# Side-chain trials on a minibinder for Leptospira FlgN

The site on the flagellar protein FlgN from Leptospira is a mostly helical surface where hydrophobic side chains lie among charged and polar ones. A binder has to cover the greasy parts without depriving the polar groups of water or hydrogen-bonding partners.

Target sequence: MSDLNSIHPDQSLIVLYGDKILLLDQLISNQKRQIEVFGFGDGEGAAKIEDSNLKIIHQLCSLDRLIEKTEEAVPQTSQLIELTEILFQKMEESRLLHSQTEKKMKEILKEYQKELNQVQVQIQLKRHLRQDYWKTGTC

Starting binder, 68 residues: SPPSPETRELMEMRLRTAMMAADILDQLDELEEESGGEDAEEIEEMREMVEGIHSTATGALIALLLAQ

Structure prediction before any mutation:
């Protein structure tokens, strides 16, 4: 927690918005890394990044509750409006990155499903050839 | 309050991804059993990736529910 305990509500809101921007930047950085990690074929790495993302999301949820409470007490200023515009841009970037991650995951799953289908065909072919070999009485 | 139609669509998409990952994990289990250890390294590489995808899709669904 930064300076929340001792400051006026308008200064508190500036700090809270700044904290939210920092958390969103951390989340965005993680989201970009996660797309790269999927591209490298590192599923364990992607899962570890998602564990970090969930921790950031929990912090953002707690922060949003405090922001909502503080906003009730504070009139909007030009500085606060500028910060909310930055927040909106960061939230939009995170939403787009999430969509890109989803697309990447679906592409990988479709490729693996195709590969699994091909491998299953090869297994069935090997079984068929072994069965015919033994049925004809050859060793 | 109930989620917006856009939010519901996102939740459904994330759930479908998680379910597809889970189905592929089941297929990998069957393949490993049927292959008798053949291609074990390739199967494990695929399993690790699909488990990563499942965790990520589940985490993304949880994040969306928390933001609701």
């Amino acid at each position: 927690m930064s300076d929340l305990n001792s400051i006026h509500p308008d200064q508190s809101l500036i700090v809270l918005y700044g904290d939210k921007i920092l958390l969103l930047d951390q989340l965005i950085s993680n989201q970009k890394r996660q797309i790269e990690v999927f591209g490298f074929g590192d599923g364990e790495g992607a899962a570890k990044i998602e564990d970090s993302n969930l921790k950031i999301i929990h912090q953002l949820c707690s922060l949003d509750r405090l922001i909502e409470k503080t906003e009730e007490a504070v009139p909007q200023t030009s500085q606060l409006i500028e910060l909310t515009e930055i927040l909106f841009q960061k939230m939009e970037e995170s939403r787009l990155l999430h969509s890109q991650t989803e697309k990447k995951m679906k592409e990988i799953l479709k490729e693996y499903q195709k590969e699994l289908n091909q491998v299953q065909v090869q297994i069935q072919l090997k079984r068929h050839l072994r069965q015919d070999y033994w049925k004809t009485g050859t060793c | 309050s109930p989620p917006s139609p856009e939010t519901r669509e996102l939740m459904e998409m994330r759930l479908r991804t998680a379910m597809m990952a889970a189905d592929i994990l089941d297929q990998l289990d069957e393949l490993e059993e049927e292959s008798g250890g053949e291609d074990a390294e390739e199967i494990e590489e695929m399993r690790e990736m699909v488990e990563g995808i499942h965790s990520t899709a589940t985490g993304a669904l949880i994040a969306l529910l928390l933001a609701q």

All structures and effects on binding described here came from calculation rather than experiment. Every mutation was made in the binder's current lead, initially the starting design, and judged against it. Contact partners are target residues unless identified as the binder's.

## 1. Ile24 to Arg

Ile24, in the binder's first helix, lay against Leu109 and Gln113. With Arg there, predicted binding was unchanged, and the starting design stayed the lead. Arg kept both contacts, probably through the hydrocarbon part of its side chain, while the binder's Gln27 moved its hydrogen bond from Gln113 to Asn117.

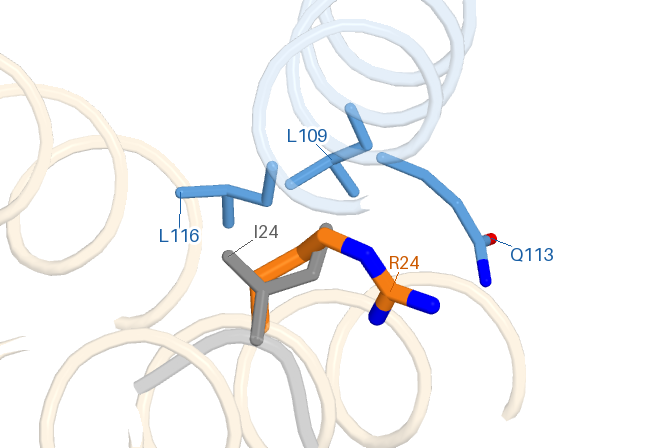
Ile24 to Arg beside Leu109, Gln113 and Leu116, with the old side chain in gray, the new one in orange and target residues in blue. These views use one predicted model apiece and draw its polar contacts as dashes; the description keeps to bonds found in a majority of the models.

## 2. Leu66 to Ser

Near the end of the second helix, Leu66 only grazed Ile57, His58 and Cys61. The calculation neither favored nor disfavored Ser, which still brushed His58 and Cys61. Such light contact apparently left little to lose.

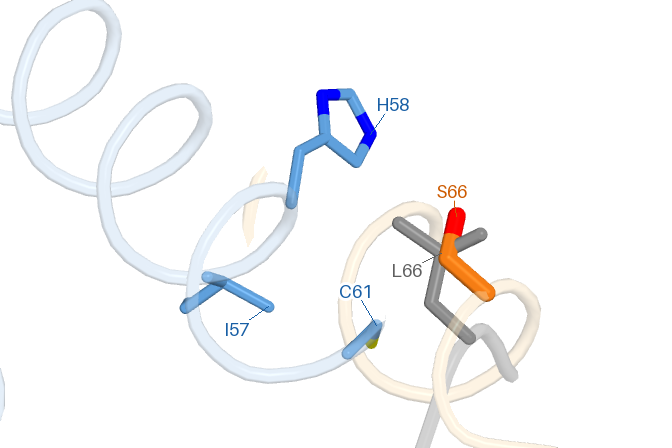
Leu66 to Ser, with the target's Ile57, His58 and Cys61.

## 3. Met20 to His

Met20 in the first helix rested on Leu109 and Lys110. Predicted binding improved with His, and this design became the current lead. His gave up Lys110 but stayed on Leu109 and hydrogen-bonded to Gln113. Elsewhere, the binder's Ile24 reached Leu116 and its Ser55 reached Ala47. A ring that can both pack and hydrogen-bond plausibly suited this boundary between nonpolar and polar surface.

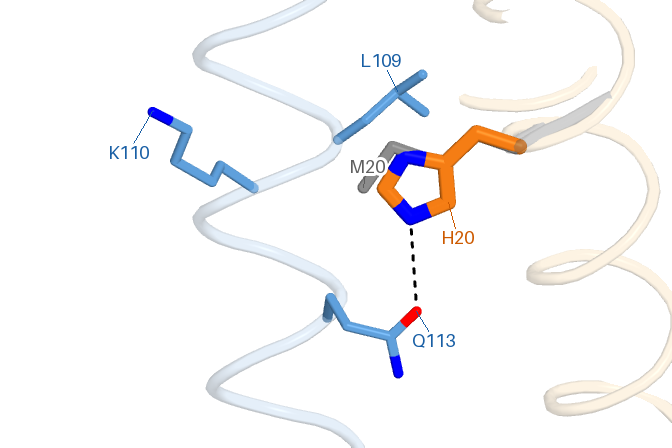
Met20 to His, shown with Leu109, Lys110 and Gln113 of the target.

## 4. Ala60 to Arg

Ala60, in the second helix, made a backbone hydrogen bond to Glu50. Arg was expected to leave affinity about the same and was not kept. It formed a salt bridge with Glu102, hydrogen-bonded to Thr101 and the His98 backbone, and leaned on His98 and Met105. However, the binder's Arg14 and Thr17 lost packing on that same patch, so the new contacts may merely have replaced old ones.

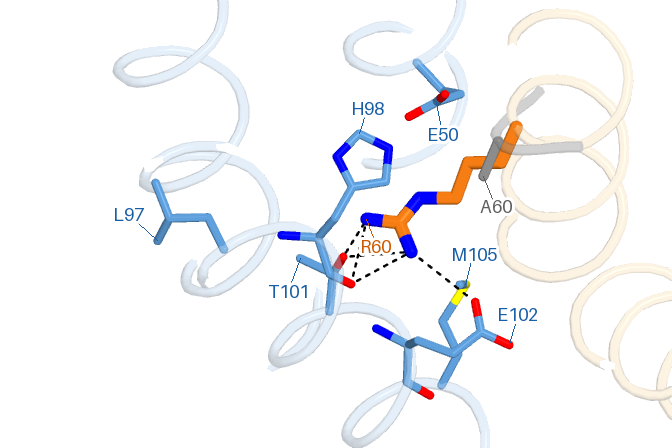
Ala60 to Arg among the target's Glu50, Leu97, His98, Thr101, Glu102 and Met105.

## 5. Gly59 to His

Gly59 of the second helix made only glancing contact with Glu50 and Leu54. His was disfavored by the calculation and discarded. It packed against both residues and hydrogen-bonded to Asp51, but the binder lost the Ala60 backbone bond to Glu50 and the Ser55 contact with Ala47. The ring probably kept the helix from sitting as close.

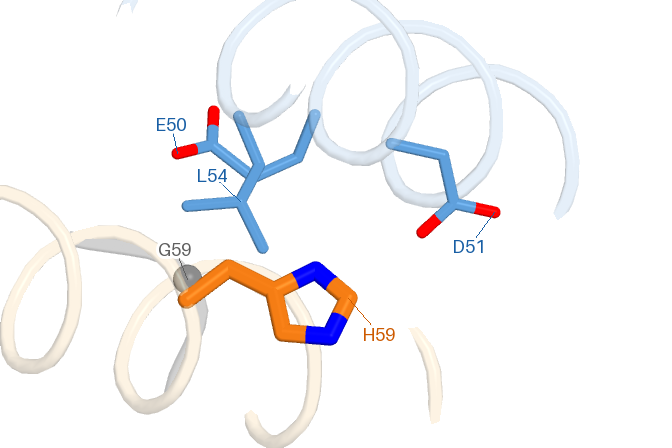
Gly59 to His near Glu50, Asp51 and Leu54 of the target.

## 6. Ala21 to Pro

Ala21 faced Leu109 from the first helix. Pro produced no clear change in predicted binding and was not adopted. It kept the Leu109 contact, although the binder's Arg14 let go of His98 and its Thr17 lost a hydrogen bond to Glu102. Pro usually strains a helix, and the contacts did not explain why it was tolerated.

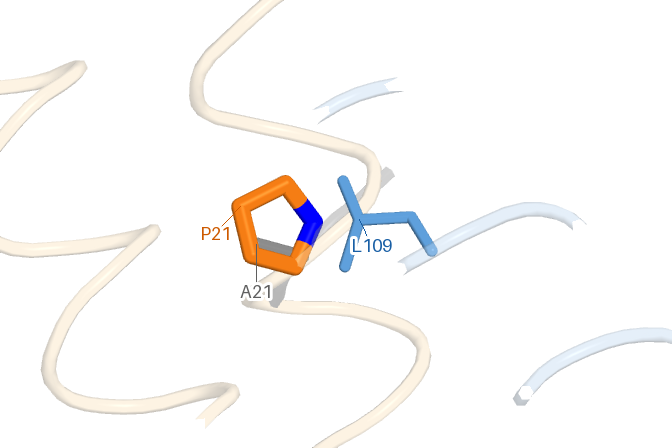
Ala21 to Pro next to the target's Leu109.

## 7. Thr56 to Ala

Thr56, in the second helix, hydrogen-bonded to Gln34 and nestled against Phe38, Glu50 and Met105. Ala was expected to reduce affinity, so Thr stayed. The smaller residue retained Phe38 and Glu50 but lost Gln34 and Met105. Thr's hydroxyl and methyl may both have mattered, though this mutation could not separate them.

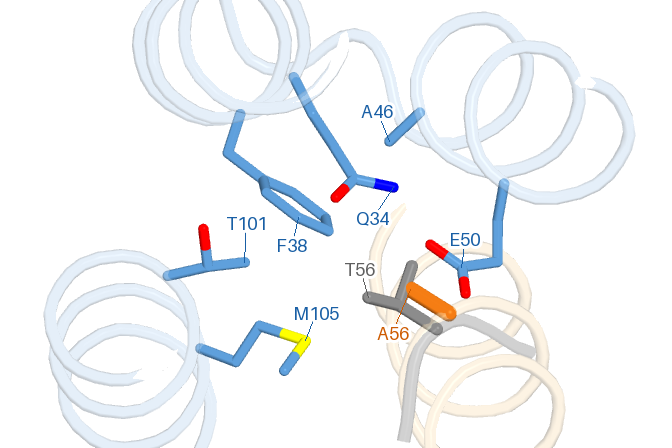
Thr56 to Ala, with target residues Gln34, Phe38, Ala46, Glu50, Thr101 and Met105.

## 8. Glu48 to Ala

Glu48 in the second helix sat near another negative charge, the target's Glu44. Changing it to Ala made no appreciable difference to predicted binding. Ala hardly reached Gly43 and Glu44, and the binder's Ser55 lost contact with Ala47. The repulsion was perhaps already softened by water.

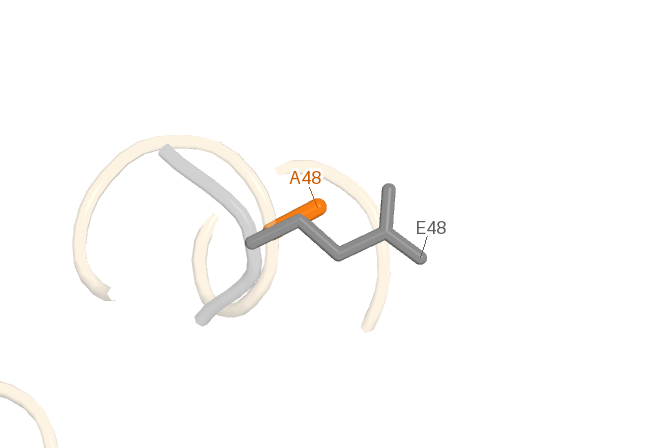
Glu48 to Ala, with no target residue near enough to be drawn.

## 9. Glu42 to Asp

Glu42, early in the second helix, also lay near a like charge, Glu115. The calculation was indifferent to Asp, and the lead kept Glu. The shorter acid had no persistent target contact, suggesting that this repulsion, too, had cost little.

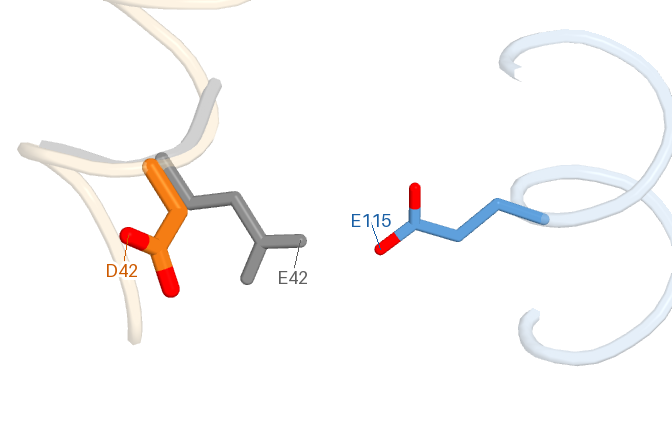
Glu42 to Asp beside the target's Glu115.

## 10. Ala21 to Leu

Ala21, still resting on Leu109, was next replaced with Leu. Predicted binding fell sharply, and the mutation was dropped. The binder shifted on the target: Leu21 met Met105 instead, the binder's His20 left Leu109, and its N-terminus found Lys20, Cys61 and Glu68. Since compact Pro had been tolerated, the likely problem was too much bulk for a tight space.

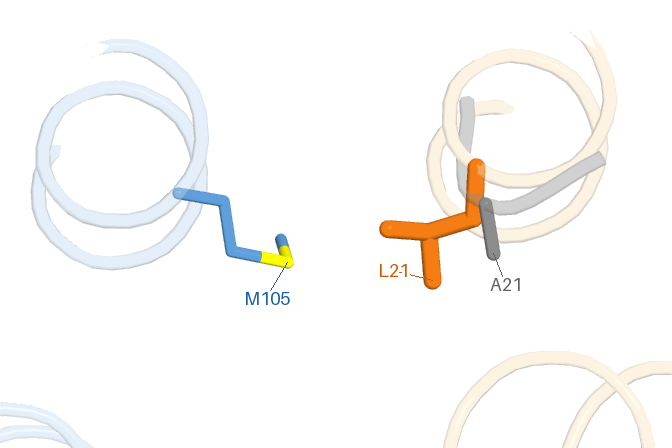
Ala21 to Leu near the target's Met105, with the old binder laid onto the new pose.

## 11. Met49 to Val

Met49 reached from the second helix to Phe38, Gly41, Ile108 and Tyr112. Val was favored by the calculation and joined His20 in the current lead. It lost Phe38 but kept the others, while the binder's Glu48 settled against Gly43 and hydrogen-bonded to the Glu44 backbone. A shorter, less flexible hydrophobic side chain may have let the helix sit closer to the target's loop at Gly41.

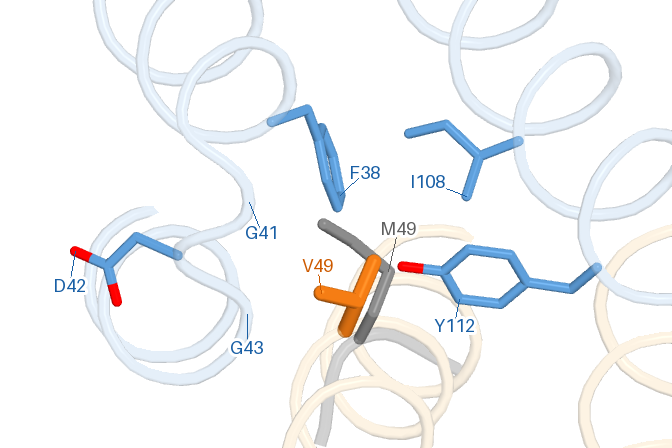
Met49 to Val amid the target's Phe38, Gly41, Asp42, Gly43, Ile108 and Tyr112.

## 12. Val49 to Ala

The new Val49, touching Gly41, Ile108 and Tyr112, was shortened to Ala. This reduced predicted binding, and Val was retained. Ala reached only Tyr112, and the bond from the binder's Glu48 to the Glu44 backbone disappeared. The space seemed to suit an intermediate size, with Met longer than needed and Ala too small to fill it.

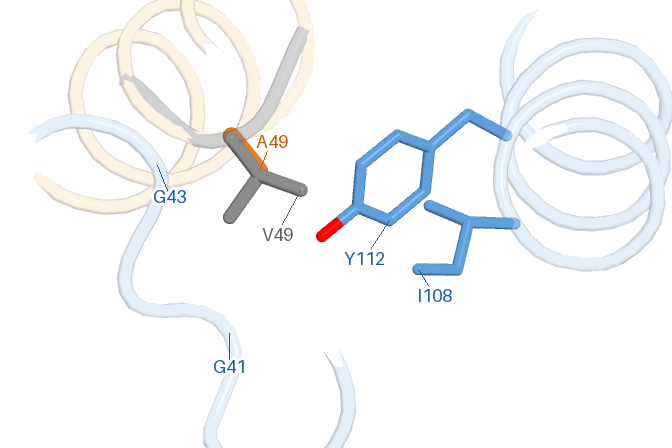
Val49 to Ala, with Gly41, Gly43, Ile108 and Tyr112 of the target.

## 13. Met46 to Gln

Met46 of the second helix lay on Tyr112. Expected affinity held steady with Gln, which was not carried forward. Gln preserved that packing and added a hydrogen bond to Glu115, while the binder's Ala60 lost contact with His98. The new bond may have done little more than replace bonds to water.

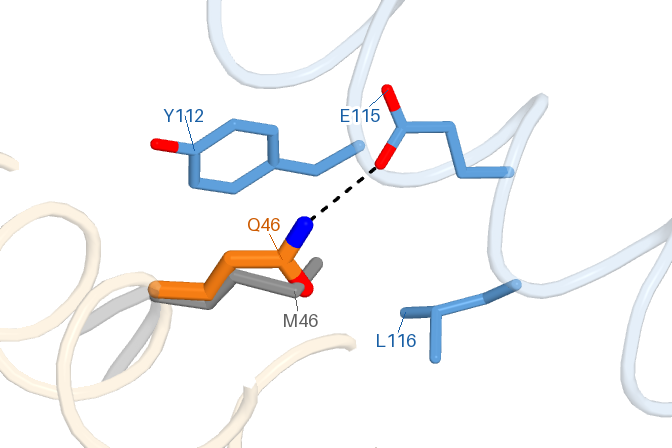
Met46 to Gln near the target's Tyr112, Glu115 and Leu116.

## 14. Met13 to Arg

In the first helix, Met13 contacted Glu102 and Lys106. Arg left predicted binding about level, so the lead stood. It made a salt bridge with Glu102, but the Lys106 contact was lost, as was the hydrogen bond from the binder's Thr17 to Glu102. One polar interaction had apparently been traded for another.

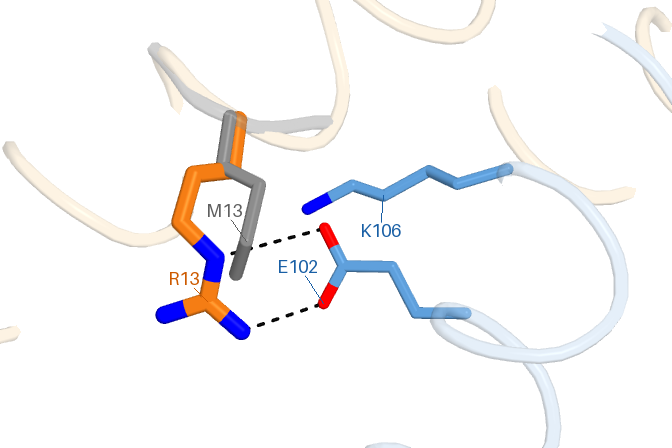
Met13 to Arg, with the target's Glu102 and Lys106.

## 15. Thr17 to Ile

Thr17, a helical turn further on, hydrogen-bonded to Glu102 and touched Met105. The calculation showed no real preference for Ile, and Thr remained. Ile packed against Glu102, Met105 and Lys106, and the binder's Arg14 gained a salt bridge with Glu102. Together these probably offset the missing hydroxyl.

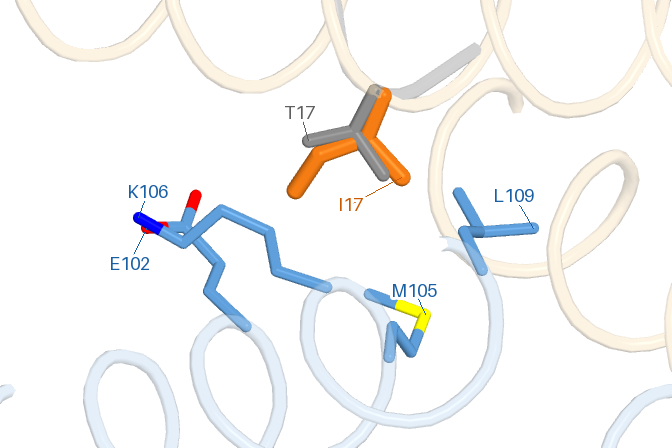
Thr17 to Ile beside target residues Glu102, Met105, Lys106 and Leu109.

## 16. Ile53 to Phe

Ile53, in the second helix, sat in a hydrophobic cluster of Phe38, Met105, Ile108 and Leu109. Phe was strongly disfavored by the calculation and was rejected. It lost Met105, and the binder's Met13 and Ile24 slipped off Lys106 and Leu116, respectively. New bonds from the binder's Arg14 to His98 and Glu102 did not compensate. The rigid ring probably fitted poorly and disturbed the packing of both helices.

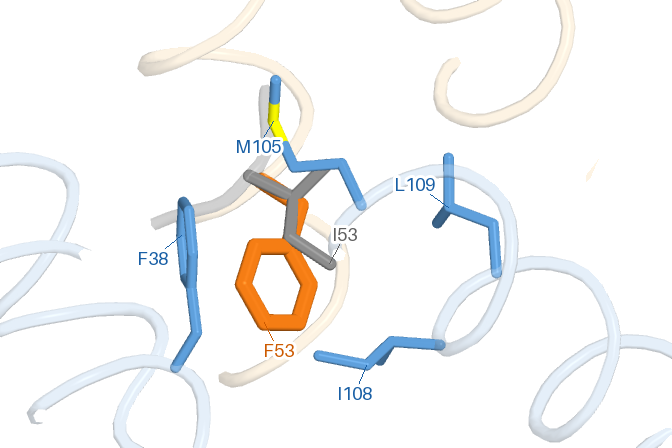
Ile53 to Phe among the target's Phe38, Met105, Ile108 and Leu109.

## What this target wants

The best design came from trial 11. It carried Met20 to His and Met49 to Val, with better predicted binding than the start and a confidently modelled interface.

Final sequence: SPPSPETRELMEMRLRTAMHAADILDQLDELEEESGGEDAEEIEEMREVVEGIHSTATGALIALLLAQ

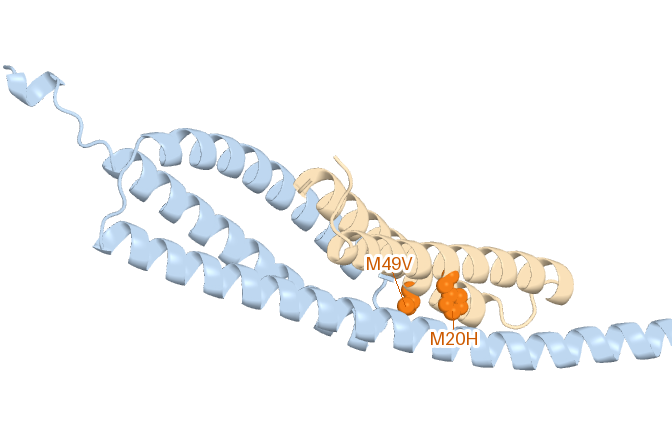
The whole final complex, with the target in pale blue, the binder in pale orange and the side chains that differ from the start as orange spheres.

The predictions favored a close fit to the target's hydrophobic strip of Phe38, Met105, Ile108, Leu109 and Tyr112. On the binder, that meant branched aliphatic side chains, Val at 49 and Ile at 53, with a compact residue at 21. Where the strip met polar groups, they favored residues that both pack and hydrogen-bond: His20 toward the target's Gln113, and Thr56 toward its Gln34.

Binder positions 13, 17, 24, 42, 46, 48, 60 and 66 tolerated the substitutions tried, but neither extra salt bridges nor relief of like charges improved predicted binding. The calculations argued against trimming positions 49 or 56 to Ala, against replacing Gly59 with a ring, and most strongly against added bulk at 21 or 53.